Researcher: The target is a Bro-N domain-containing protein from Bacteroidaceae, and the site includes a loop and its flanking helices. Our binder is a nanobody.

Target sequence: MVRKGFFEIEPAPGKPEGISVRIEPGADGDVWMTVNDIVKAYGVFYQTVRAGLKALKKSGDFDEYRDVKIERFTYKGKTCSIELYNLRIVIALGFKMNGLTCQRFRKWVASRLAESYQRKPSALFLYMGKDTFIS

Starting binder: EVQLVESGGGLVQPGGSLRLSCAASGYTDSIYEMGWYRQAPGKGREFVAAISRSGSTLYADSVKGRFTISRDNSKNTVYLQMNSLRAEDTAVYYCAAFSIYDPPGFYWGQGTQVTVSS

Predicted starting complex, target first:
Amino acid sequence: MVRKGFFEIEPAPGKPEGISVRIEPGADGDVWMTVNDIVKAYGVFYQTVRAGLKALKKSGDFDEYRDVKIERFTYKGKTCSIELYNLRIVIALGFKMNGLTCQRFRKWVASRLAESYQRKPSALFLYMGKDTFIS
Amino acid sequence: EVQLVESGGGLVQPGGSLRLSCAASGYTDSIYEMGWYRQAPGKGREFVAAISRSGSTLYADSVKGRFTISRDNSKNTVYLQMNSLRAEDTAVYYCAAFSIYDPPGFYWGQGTQVTVSS
Repeated sequence: MVRKGFFEIEPAPGKPEGISVRIEPGADGDVWMTVNDIVKAYGVFYQTVRAGLKALKKSGDFDEYRDVKIERFTYKGKTCSIELYNLRIVIALGFKMNGLTCQRFRKWVASRLAESYQRKPSALFLYMGKDTFIS
Repeated sequence: EVQLVESGGGLVQPGGSLRLSCAASGYTDSIYEMGWYRQAPGKGREFVAAISRSGSTLYADSVKGRFTISRDNSKNTVYLQMNSLRAEDTAVYYCAAFSIYDPPGFYWGQGTQVTVSS
């Protein structure tokens, strides 16, 4: 069985955002999740995830070639398939869907991005540098 | 595994009411949400309503204000109260349960026919 990775959000009352987020890449360095897996991760209704995926496709934030994998199998003589969504889509869904866990996840992501800039002052100067004169 | 048995379907006039029931058995402790889907002849299965373990509800736009999903105290039986029925509500109604373990995924009942006809 090919390892698909893991994306999990757990309550963490002692953390600033109230959650801890665990991301473990699979065999190809990405994370691949079914709609069922995404439901479990965010604690939302199944149909909420389906609506979020539709919204991402409509808005153009959804690249079916890159972000979706189809696993095919045979069941009772018929070819069946299941769609898997990569980490980029899973994260994007957290920003499209309503729910307490989604809200906390969005805050968690924003904090991590802001912290990466604050911890790399020379990267900040490089980001500013081409049109900015700093001495 | 989870088994689901629906009941309460039947023939009803437009504007009438029906109440569907779905009893879950087996590994019910892992059920995360239960709900109803429906399938008209020649069409795909469509979402109707869902209820979470905590009692939160979600409805398809086509049934809001007319249908009410609820569950009993054991949380192993869900109900769909269908009011103000219309011809387009005619379908086989399937109970569904989403389980997070043993094995994870959707479990389906065998369906109960609802026919709205004068």

Modeller: Every structure and outcome here is computed, not measured. Numbering is sequential along each chain rather than by an antibody scheme.

Researcher: Binder L58, in CDR2, rests against target F45 and Q47. What would you anticipate from L58→V?

Modeller: A decline in predicted binding. The variant has no reliable placement, but valine may be too short to reach those partners.

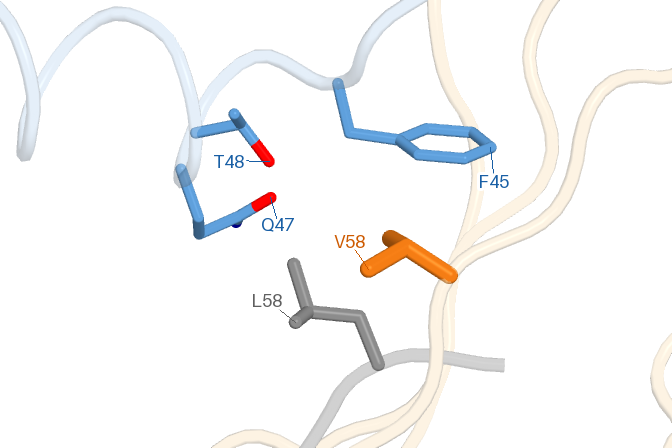
L58→V, with the old side chain gray, the new one orange, and target F45, Q47 and T48 blue. Dashes in these pictures mark polar contacts in a single prediction; only those that persist from model to model count as bonds in the text.

Researcher: Does L58→K, at that same contact, improve binding?

Modeller: No, a regression is predicted, with the pose uncertain. Lysine has length, but its charge probably suits an aromatic neighbour poorly.

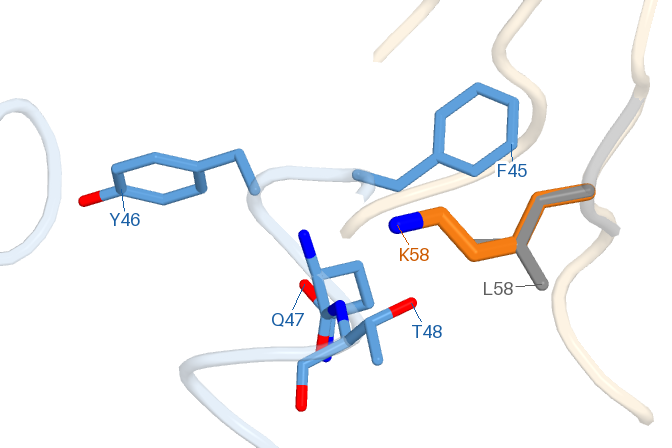
L58→K overlaid on the earlier pose, with target F45, Y46, Q47 and T48.

Researcher: Binder I51 in CDR2 grazes target F45, and F98 in CDR3 contacts target N36 and V39. How does I51→W with F98→W rank?

Modeller: Below the running best in modelled binding, with no dependable pose. Either tryptophan could be too bulky; this trial cannot say which.

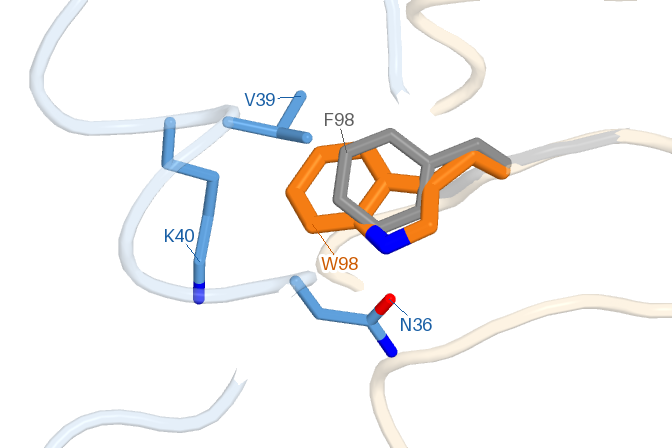
F98→W overlaid on the earlier pose, with target N36, V39 and K40.

Researcher: In CDR2, T57 brushes target F45, while L58 meets F45 and Q47. True or false: T57→G with L58→G impairs recognition?

Modeller: True, as predicted, and the placement is unclear. Two glycines remove side-chain packing and may loosen the loop.

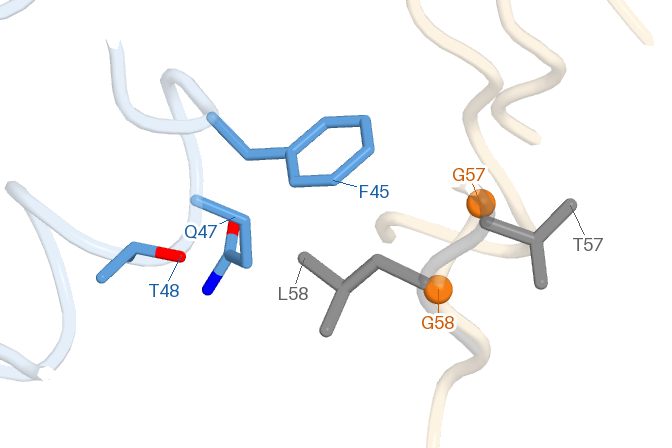
T57→G and L58→G overlaid on the earlier pose, with target F45, Q47 and T48.

Researcher: S52 in CDR2 also lies against target F45. Briefly, S52→P and binding?

Modeller: It is predicted to impair it. No trustworthy pose emerges, though proline could distort the backbone here.

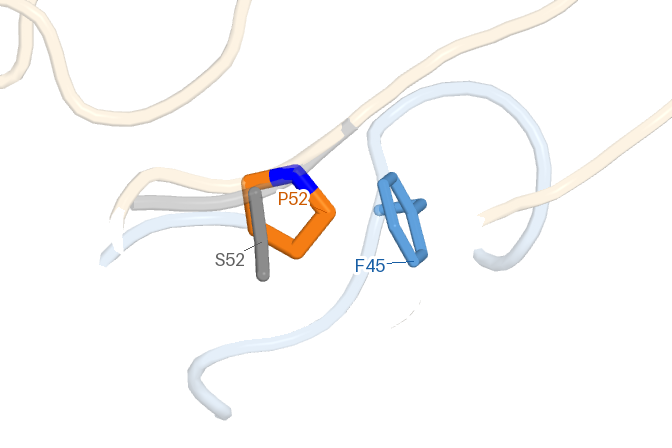
S52→P overlaid on the earlier pose, with target F45.

Researcher: Binder L58 touches target F45 and Q47, and I100 in CDR3 touches target K40. What would you expect from L58→F with I100→L?

Modeller: Weaker predicted binding, without a settled pose. The ring might crowd F45, or leucine might fit K40 less well; the effects are inseparable here.

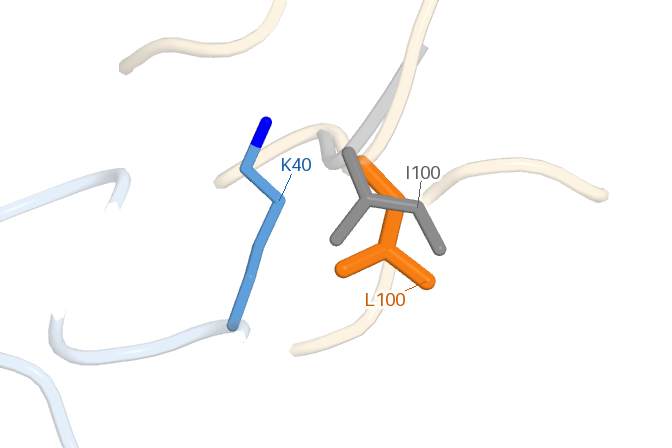
I100→L overlaid on the earlier pose, with target K40.

Researcher: E33 in CDR1 contacts target F45 and hydrogen-bonds to the backbone of target Y46. Is E33→L an improvement?

Modeller: No, a computed regression. Its contacts are uncertain, but leucine cannot make that hydrogen bond, which probably matters.

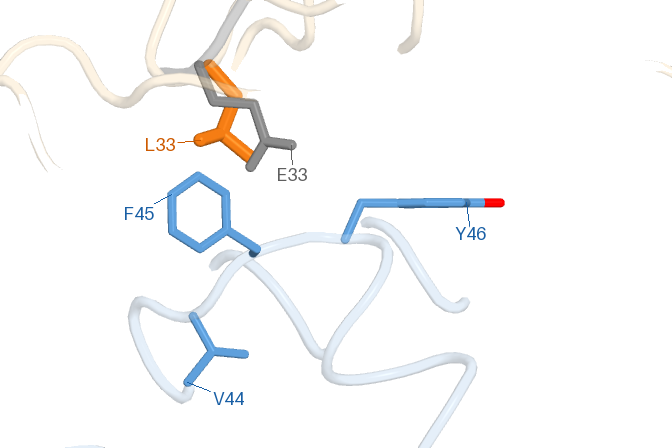
E33→L overlaid on the earlier pose, with target V44, F45 and Y46.

Researcher: S56 in CDR2 sits against target F45, and binder I100 against target K40. Where does S56→R with I100→P rank?

Modeller: Above the running best in predicted binding, so both edits carry forward. R56 keeps the F45 contact, P100 touches target V39 and K40, and binder Y101 now meets K40. Proline may steady CDR3, and arginine may cover more of the ring, but neither earns credit alone.

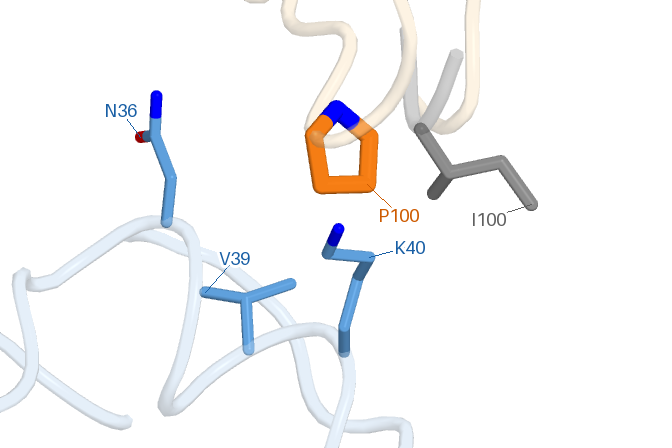
I100→P with target N36, V39 and K40.

Researcher: Binder L58 now leans on just target F45. True or false: L58→G alone impairs recognition?

Modeller: True, and the predicted loss is large. There is no reliable pose, but stripping away the side chain presumably leaves F45 less covered.

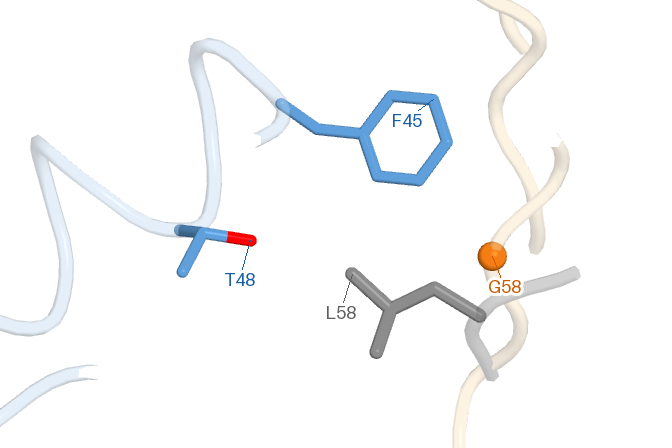
L58→G with target F45 and T48.

Researcher: Y32 in CDR1 touches target V39 and G43, hydrogen-bonding to the latter's backbone, and binder R56 touches target F45. Briefly, Y32→E with R56→Y?

Modeller: The pair greatly impairs modelled binding and leaves the placement unclear. Putting charge beside nonpolar V39 may be costly, though the new tyrosine could also be responsible.

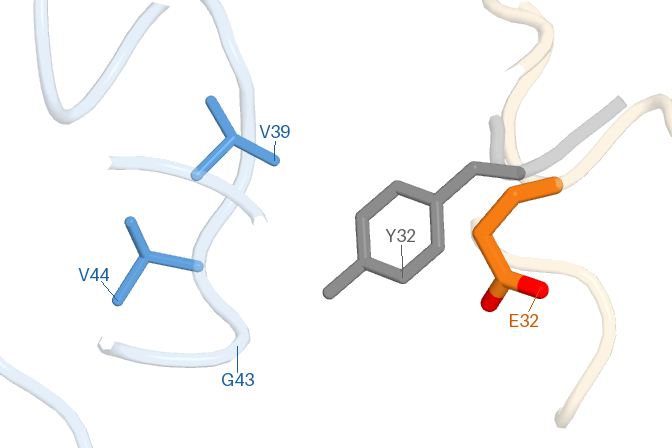
Y32→E overlaid on the earlier pose, with target V39, G43 and V44.

Researcher: Back at the leucine against target F45, what would you anticipate from L58→W?

Modeller: A large predicted decline, with no dependable pose. Smaller, charged and larger replacements all fare worse, suggesting that leucine's size and nonpolar shape both matter.

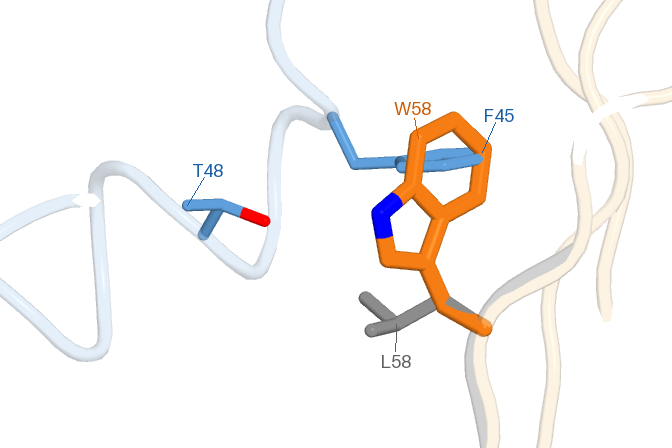
L58→W overlaid on the earlier pose, with target F45 and T48.

Researcher: Binder S52 still contacts target F45. Does S52→N improve binding?

Modeller: No, the prediction is a regression. N52 keeps that contact, but binder Y32 loses its hydrogen bond to target G43. As with proline, a larger residue may disturb how the loops sit.

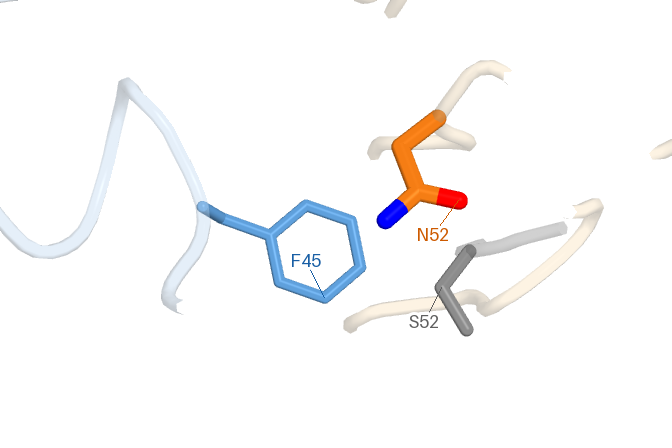
S52→N with target F45.

Researcher: Binder E33 meets target F45 and bonds to the Y46 backbone. How does E33→D rank?

Modeller: Below the running best in computed binding. D33 touches F45 but loses the hydrogen bond, and binder Y32 loses its packing with target V39 and its bond to G43. The charge is unchanged, so shorter reach is the likely problem.

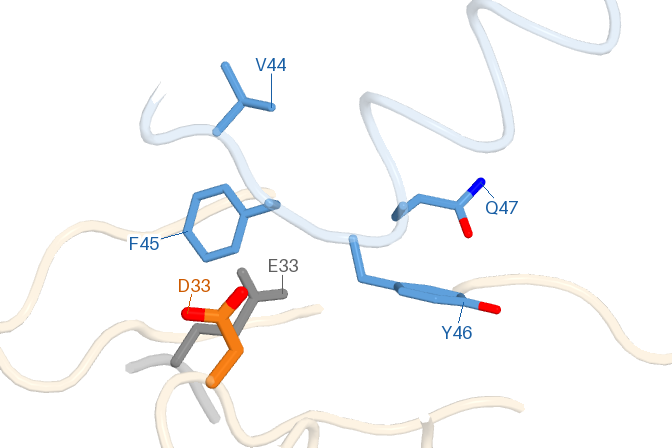
E33→D with target V44, F45, Y46 and Q47.

Researcher: Binder F98 now lies against target N36, V39 and Y46. True or false: F98→N impairs recognition?

Modeller: False; predicted recognition improves, and the edit is kept. N98 hydrogen-bonds to N36 and still touches Y46, while binder P103 gains target Y75. Binder Y32 loses its V39 packing and G43 bond, and Y101 its K40 contact. A polar partner for N36 may help outweigh those losses.

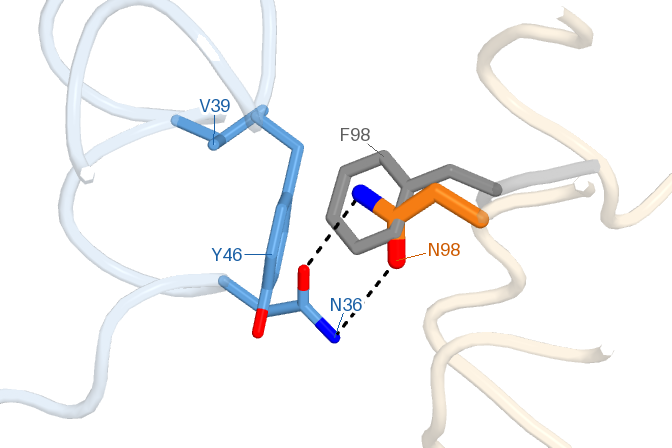
F98→N with target N36, V39 and Y46.

Researcher: Binder E33 now touches target F45 and Y46, retaining its backbone bond. Briefly, E33→Q and binding?

Modeller: It improves predicted binding and joins the running best. Q33 bonds to the backbones of target V44 and Y46 and touches F45. Binder Y32 regains target V39, Y101 hydrogen-bonds to target K40, and P103 adds target F73. Glutamine keeps glutamate's reach but can donate as well as accept hydrogen bonds, which probably suits this exposed backbone.

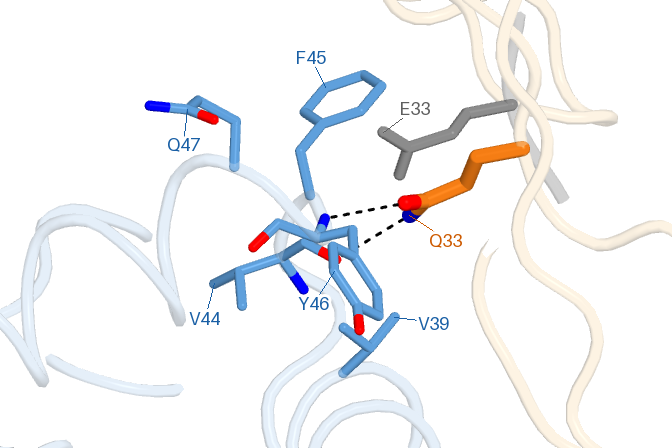
E33→Q with target V39, V44, F45, Y46 and Q47.

Researcher: Binder P100 rests on target K40. What would you expect from P100→D?

Modeller: A large decline in predicted binding. D100 keeps the contact and forms a salt bridge with K40, yet hydrogen bonds vanish between binder Y101 and K40, and between the binder's G105 backbone and target N36. The loop shape that proline supports may be worth more than a charge pair.

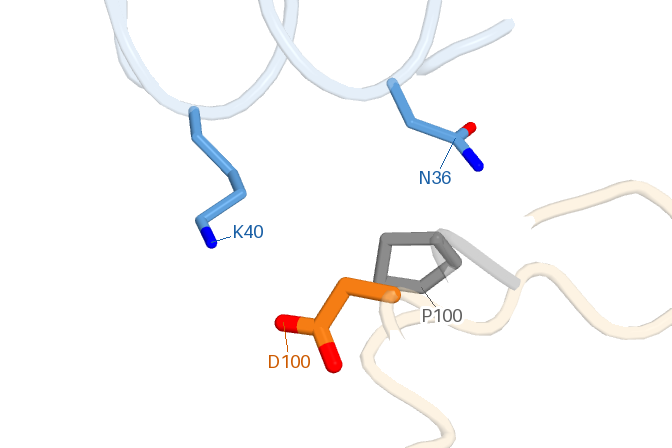
P100→D with target N36 and K40.

Researcher: P104 in CDR3 contacts target I82. Is P104→L an improvement?

Modeller: No; predicted binding is about the same, so proline stays. L104 touches target Y75 and C80 instead. Binder P100 gains packing with target N36, and Y101 with target K40, but the binder's S99 backbone loses its bond to N36. The changes may simply cancel.

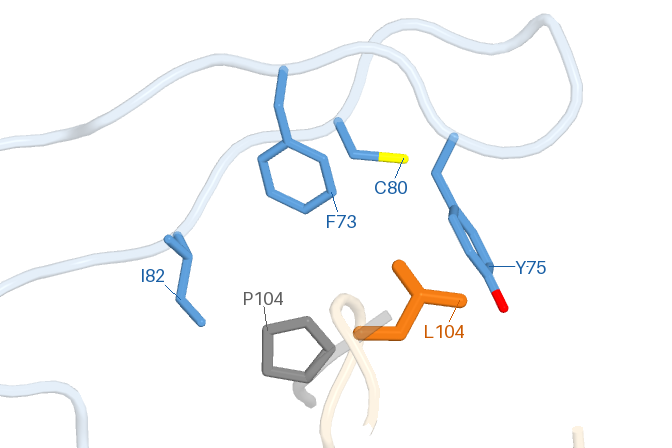
P104→L with target F73, Y75, C80 and I82.

Researcher: In CDR3, P100 meets target K40, and P103 meets target F73 and Y75. Where does P100→S with P103→V rank?

Modeller: Far below the running best in predicted binding. V103 keeps both aromatic contacts, but S100 only grazes target N36. Target K40 loses its packing with binder Y32 and its bond to Y101, and binder Q33 loses its bond to target V44. Binder D102 also nears the like-charged target D37.

A salt bridge from binder E1 to target K76 and a hydrogen bond from Y32 to N36 apparently do not compensate. CDR3 may lose its shape, though neither edit can be blamed alone.

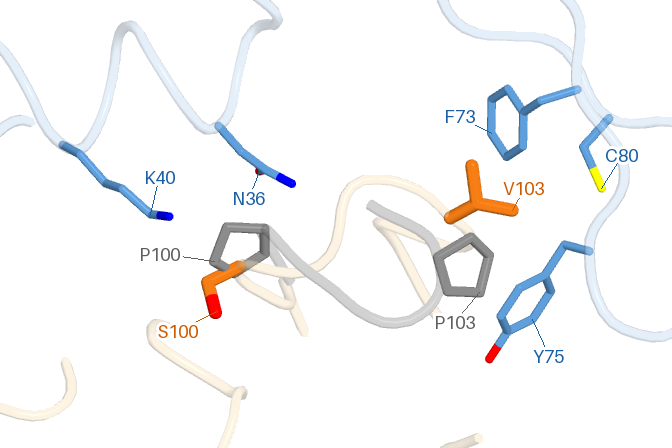
P100→S and P103→V with target N36, K40, F73, Y75 and C80.

Researcher: Which design is best overall?

Modeller: The one carrying E33→Q, S56→R, F98→N and I100→P. Its predicted binding is far better than the starting binder's, with moderate confidence in the interface.

Final binder: EVQLVESGGGLVQPGGSLRLSCAASGYTDSIYQMGWYRQAPGKGREFVAAISRSGRTLYADSVKGRFTISRDNSKNTVYLQMNSLRAEDTAVYYCAANSPYDPPGFYWGQGTQVTVSS

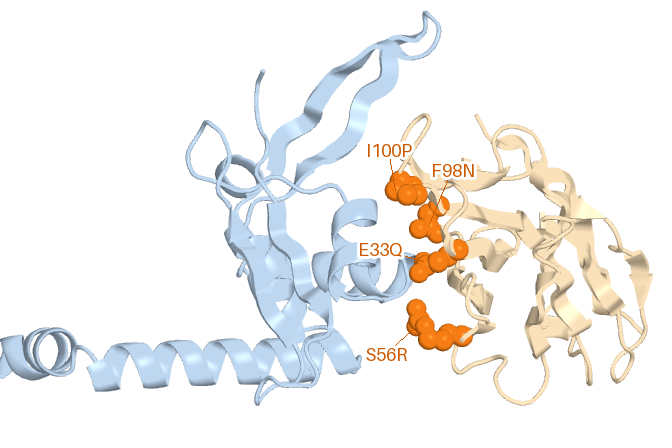
The whole final complex, with the target pale blue, the binder pale orange and the changed side chains as orange spheres.

Researcher: What does this target want from a binder?

Modeller: The predictions favor surrounding target F45 with small residues at binder A50 and S52, leucine at 58, and R56, which also bonds to the target's G43 backbone. At binder 33 they favor an amide long enough to reach the backbones of target V44 and Y46, beside an aromatic Y32 covering target V39 and K40.

In CDR3, they favor a small amide at 98, which joins the S99 and G105 backbones in hydrogen-bonding to target N36, and proline at 100, which holds target K40 together with Y101. Binder P103 lies against target F73 and Y75, while 104 accepts proline or leucine.

They argue against resizing or charging L58, putting proline or asparagine at 52, shortening 33 or making it nonpolar, and trading P100 for a salt bridge.